Client: What is the target, and where is its site?

Consultant: It is a RelE/ParE family toxin from a type II toxin-antitoxin system of Micrococcales. The site is a mostly helical surface toward its N-terminus. All structures and binding outcomes here are computed, not measured.

Client: The target sequence is: MTSEHAEHPEAGAELFAAAERLEEAQPGLGHALFAAVREAISAIERYPDAWPPLTGWEREPVVRAKGTTRFPFRVIYVVNEGVPVILAYAHERQRPGYWRRRYDGILGR

My starting nanobody, numbered sequentially along the chain, is: EVQLVESGGGLVQAGGSLRLSCVASGIDLSAWYVAWYRQPPGNERDWVATIYDDYTLYADSVKGRFTVSRDNAKNTLYLQMNSLEPEDTATYYCWDSSKKIWGQGTLVTVSS

Predicted complex (target, then binder):
């Protein structure tokens, strides 16, 4: 498998913060979040255009979301030059589009 | 060839310390998260510690006693184990999430 992805630093930081909170709530649960996210990322890497465009986002390039199993998180990403770039690991209760500056930063806007 | 090779296991008395290493070849350990697991004799493989970038998570049973670290220049994952207990006796494995591969394991035996 030669799939790959890139990740915005703020997305990585928020994933760890979420995993840390989950681990505090129940031992092993933070690690389980990393595992669930890895599976979602693998799906994105294999089929980067297969997952639904984010509802209400009308800018190009299209922002897509892939849900995680077990956890109320979605992997928010954009395909840039053929490579998926992860913008956020968004909890379902997060305000839509809170990652907008990350999108602008990746695209040089 | 892609592989992970653990080393540093051995026999140690309770209260002692060991440092495990996992050297990767053909794979970049910094690509995503890596983890240590252990398999006690006759039991299933249990999660021990995870490192992602500079962030670390630990199982409750090892928190405060074990430290996971990664040297990206040497493509090596470490597990520093302090205050070892007989319950820490297990074969220790490293796991790379990006290629989904295991090392072959290194045995740690903690005697009373």

The first step is Thr50Leu, in CDR2. The variant and the start bind about equally: true or false?

Consultant: False; the variant is predicted to bind better. Thr50 hydrogen-bonds to target His31, whereas leucine rests against target Phe34. Covering that aromatic ring probably outweighs the lost bond. This becomes the reference, the design that further edits build on and are compared with.

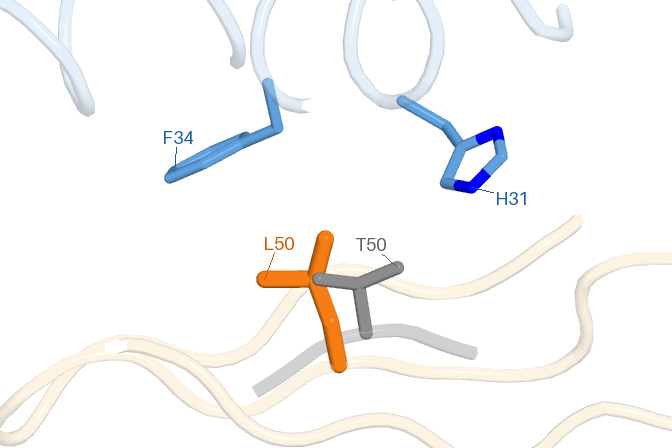
Thr50Leu, with the old side chain gray, the new one orange, and target His31 and Phe34 blue. The close-ups each come from a single predicted structure, whose polar contacts are dashed; the text follows the consensus of the predictions, so the two can differ.

Client: Is binding lower or higher after Tyr52Val, also in CDR2?

Consultant: Much lower, as modelled. Tyr52 hydrogen-bonds to target Glu7 and lies against Gly12, Leu15, Phe16 and Phe34. Valine has neither its reach nor its hydroxyl, though the variant has no reliable pose to confirm that explanation.

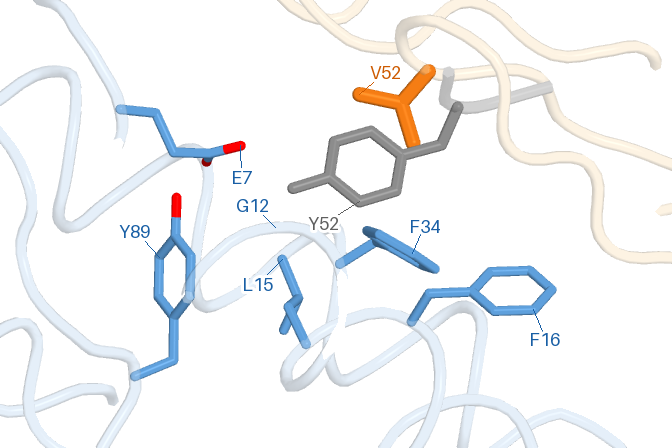
Tyr52Val, with target Glu7, Gly12, Leu15, Phe16 and Phe34.

Client: Would Tyr55Lys in CDR2, together with Ser98Thr in CDR3, make a stronger or weaker candidate?

Consultant: Stronger, the prediction suggests, and both join the reference. Either residue at 55 leans on target Phe16, and either at 98 only grazes target Arg38. Some packing is lost elsewhere, so the contacts don't explain the gain, and neither edit can take the credit alone.

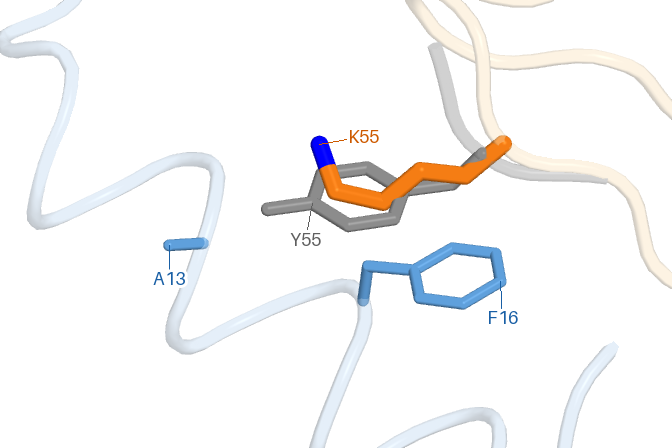
Tyr55Lys, with target Ala13 and Phe16.

Client: Is Tyr33Thr, in CDR1, worth pursuing?

Consultant: No, its predicted binding is far worse. Threonine still meets target Phe34, but the binder loses Ser97's backbone hydrogen bond to target Arg38 and Lys100's salt bridge to target Glu39. The tyrosine ring may help position CDR3.

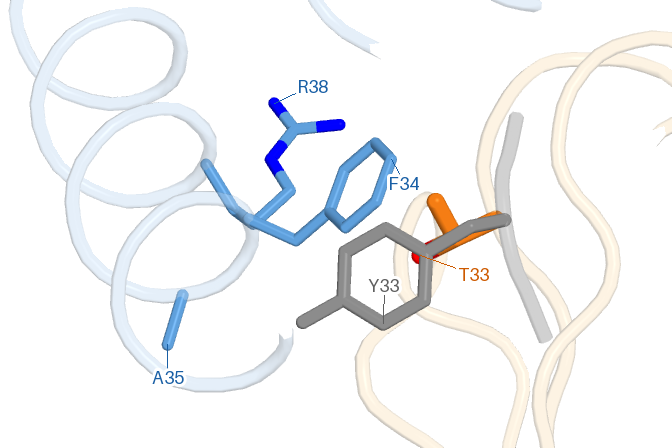
Tyr33Thr, with target Phe34, Ala35 and Arg38.

Client: Is Ser97Arg, in CDR3, harmful or helpful?

Consultant: Very harmful, by prediction. Arginine forms a salt bridge with target Glu39, but binder Lys100 loses its own, and the backbone bond from 97 to target Arg38 disappears. The new charge pair seems merely to replace an existing one, and new Arg38 contacts from binder Tyr33 and Thr98 don't compensate.

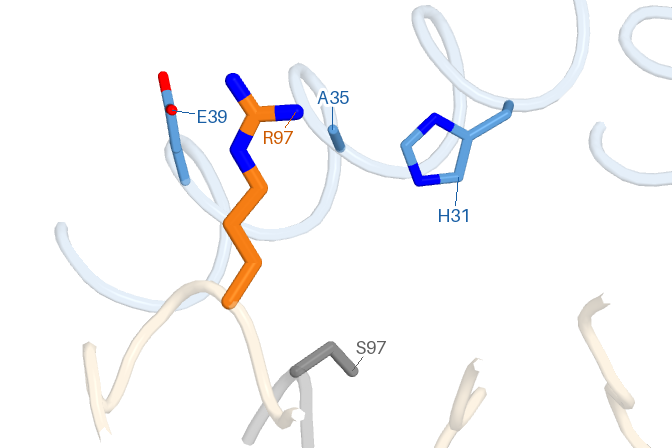
Ser97Arg, with the old binder laid onto the new pose beside target His31, Ala35 and Glu39.

Client: The Lys99Arg variant, in CDR3, and the reference bind about equally. True or false?

Consultant: False; modelled binding improves, so Arg99 enters the reference. Lysine has no stable target contact, and arginine only brushes target Thr2. The benefit may be indirect: binder Leu57 now reaches target Phe34, and binder Thr98 takes over from Ser97's backbone in hydrogen-bonding to target Arg38.

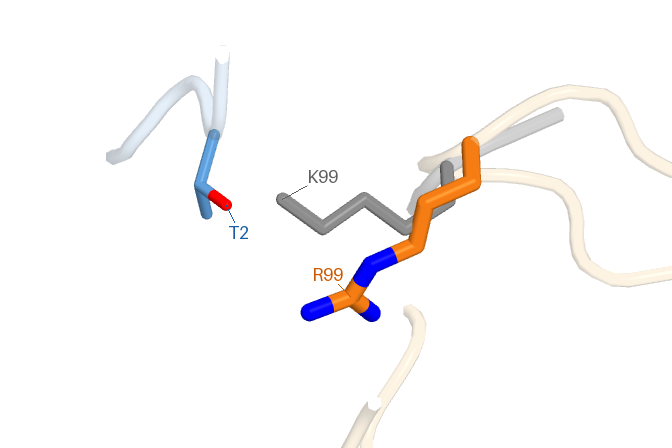
Lys99Arg, with target Thr2.

Client: Is binding lower or higher after Tyr52Leu?

Consultant: Lower, in the prediction. Leucine keeps the packing against target Phe16 and Phe34 but gives up Gly12 and the hydrogen bond to Glu7. Hydrophobic bulk apparently does only part of tyrosine's job.

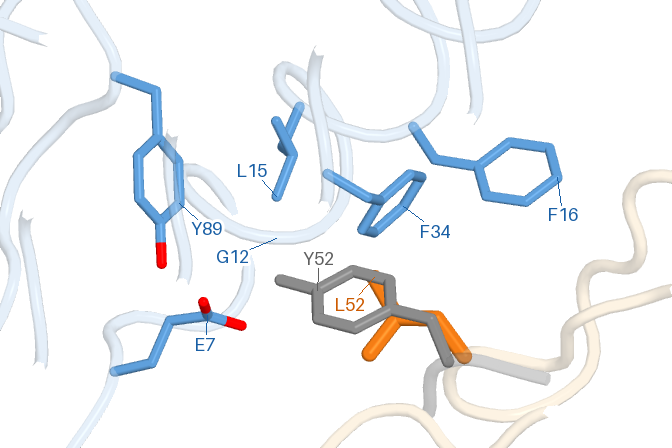
Tyr52Leu, with target Glu7, Gly12, Phe16 and Phe34.

Client: Would Thr98Trp be a stronger or weaker candidate?

Consultant: It is expected to be much weaker. Threonine's hydrogen bond to target Arg38 gives way to packing against target His5, while binder Trp32 loses touch with His5 and Phe34. The large new ring may be competing with Trp32 for space.

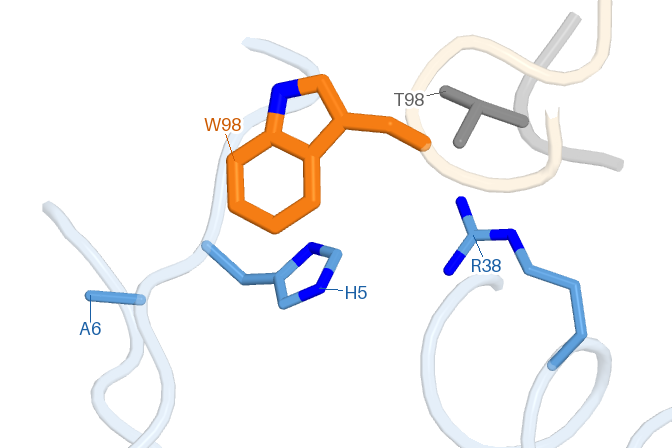
Thr98Trp, with target His5, Ala6 and Arg38.

Client: Is Leu57Asn, in CDR2, worth pursuing?

Consultant: No, computed binding is far worse. Leu57 sits against target Glu20, Glu23, Gly30 and Phe34. Even glutamates offer nonpolar carbons along their side chains, which a polar amide may cover poorly. That is tentative, since the variant cannot be placed with confidence.

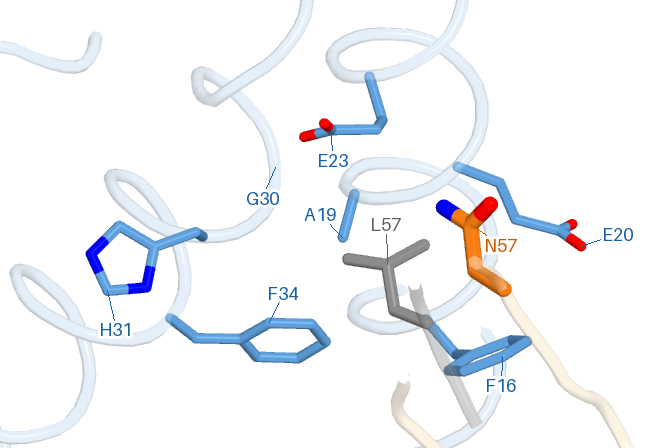
Leu57Asn, with target Glu20, Glu23, Gly30 and Phe34.

Client: Is Trp32Tyr, in CDR1, harmful or helpful?

Consultant: Harmful, as modelled. Tyrosine retains target Leu15, Phe34, Val37, Arg38 and Ile41 and adds a hydrogen bond to Phe34's backbone, but loses the His5 contact and the bond to Glu7. Tryptophan's larger ring system seems better able to span the hydrophobic patch and its polar edge.

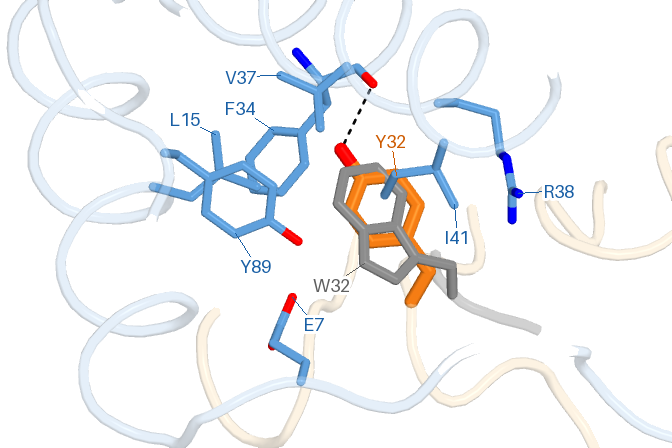
Trp32Tyr, with target Glu7, Leu15, Phe34, Val37, Arg38 and Ile41.

Client: The Ser97Gln variant binds about as well as the reference. True or false?

Consultant: False; it is predicted to bind far worse. Serine tucks against target Arg38, where a longer side chain may not fit. The variant's pose is too uncertain to describe new contacts.

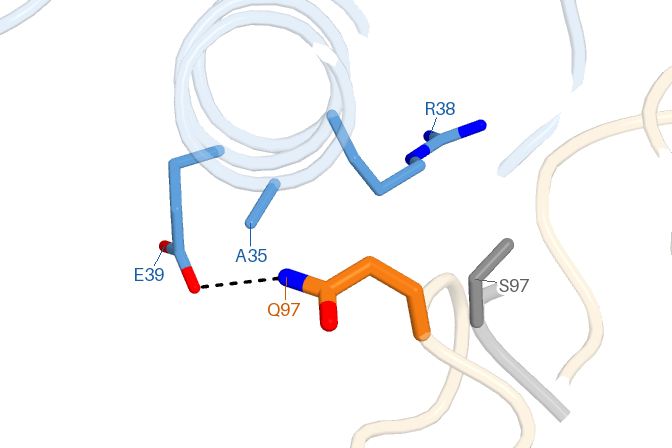
Ser97Gln, with target Ala35, Arg38 and Glu39.

Client: Is binding lower or higher after Leu50Val?

Consultant: Far lower, by prediction. Leucine presses on target His31 and Phe34, which the shorter valine hardly reaches, and binder Thr98 loses its bond to target Arg38. This position appears to need length as well as hydrophobicity.

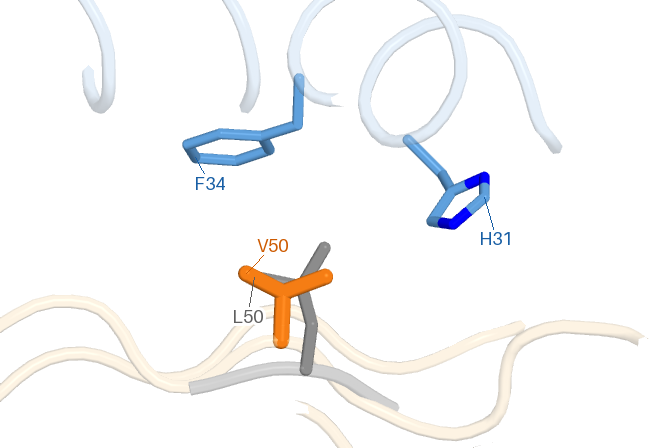
Leu50Val, with target His31 and Phe34.

Client: Would Leu57Tyr make a stronger or weaker candidate?

Consultant: A much weaker one, as computed. A rigid aromatic ring may fit poorly in leucine's place beside target Glu23, Gly30 and Phe34, but no dependable pose emerges to show it.

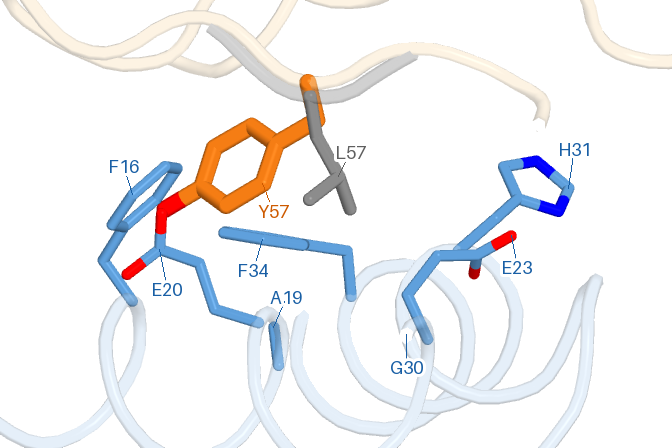
Leu57Tyr, with the variant laid onto the earlier design's pose beside target Glu20, Glu23, Gly30 and Phe34.

Client: Is Ser97Thr a step worth pursuing?

Consultant: No, expected binding is far worse. Both residues contact target Arg38, but with threonine, binder Leu57 parts from target Glu20 and Phe34. Since arginine and glutamine also fare badly, even an extra methyl group may disturb how the binder sits.

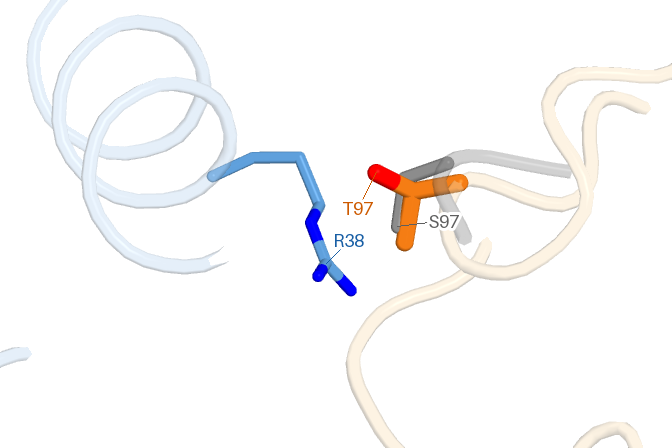
Ser97Thr, with target Arg38.

Client: Is Leu57Phe harmful or helpful?

Consultant: Very harmful, the prediction says. Phenylalanine keeps leucine's partners and adds target Phe16 and Ala19, while binder Trp47 loses target Glu23. Those contacts hardly explain so large a drop. Alongside asparagine and tyrosine, it suggests that leucine's size and shape matter as well as its nonpolar character.

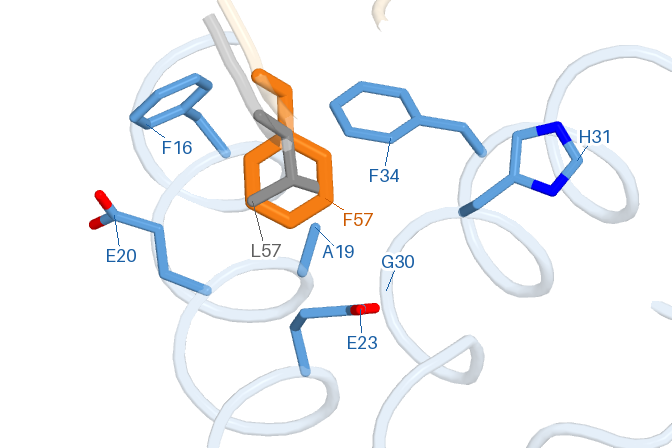
Leu57Phe, with target Phe16, Ala19, Glu20, Glu23, Gly30 and Phe34.

Client: The Tyr52Ala variant and the reference bind about equally. True or false?

Consultant: False; modelled binding is far worse. Alanine keeps only target Phe34, losing Gly12, Phe16 and the bond to Glu7. Small alanine and valine cost more than leucine does, which suggests that reach matters here.

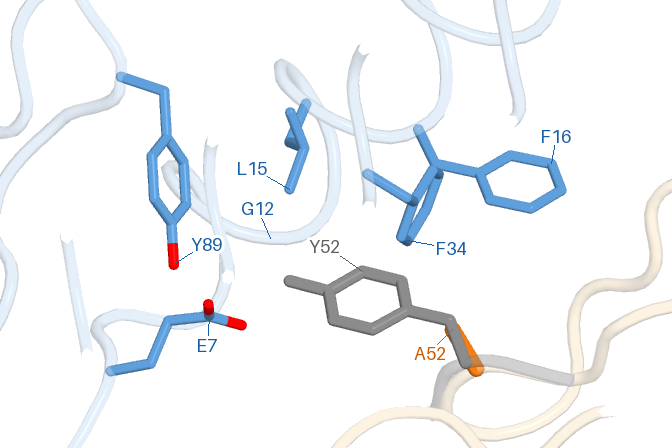
Tyr52Ala, with target Glu7, Gly12, Phe16 and Phe34.

Client: Which design comes out best overall?

Consultant: The one carrying Thr50Leu, Tyr55Lys, Ser98Thr and Lys99Arg; no other edit is kept. It is predicted to bind far better than the start, with a confidently modelled interface. Its sequence is: EVQLVESGGGLVQAGGSLRLSCVASGIDLSAWYVAWYRQPPGNERDWVALIYDDKTLYADSVKGRFTVSRDNAKNTLYLQMNSLEPEDTATYYCWDSTRKIWGQGTLVTVSS

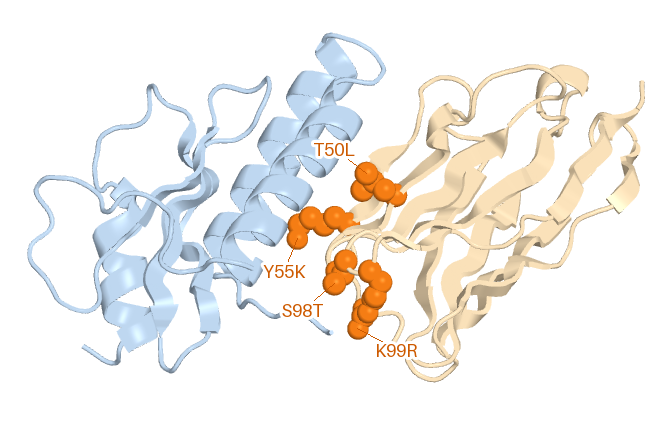
The whole final complex, with the target pale blue, the binder pale orange and side chains that differ from the start as orange spheres.

Client: So what does this target want from a binder?

Consultant: The predictions favor hydrophobic cover around target Phe34, supplied by binder Trp32, Tyr33, Leu50, Tyr52 and Leu57. At 32 and 52 they favor large aromatics that can also hydrogen-bond to target Glu7, at 33 the tyrosine ring, and at 50 and 57 leucine. The binder's framework residues Tyr37 and Trp47 meet target His31, though no step tests them.

In CDR3, they favor a small serine at 97 and a hydrogen-bonding threonine at 98, both beside target Arg38, with binder Lys100 paired to target Glu39. The binder's Lys55 and Arg99 belong to the favored design, but their roles are less clear.

They argue against shrinking 32, 33, 50 or 52, enlarging 97, placing tryptophan at 98, or giving 57 an amide or an aromatic ring. An added contact or salt bridge is no assurance of better predicted binding, especially when it displaces an existing one.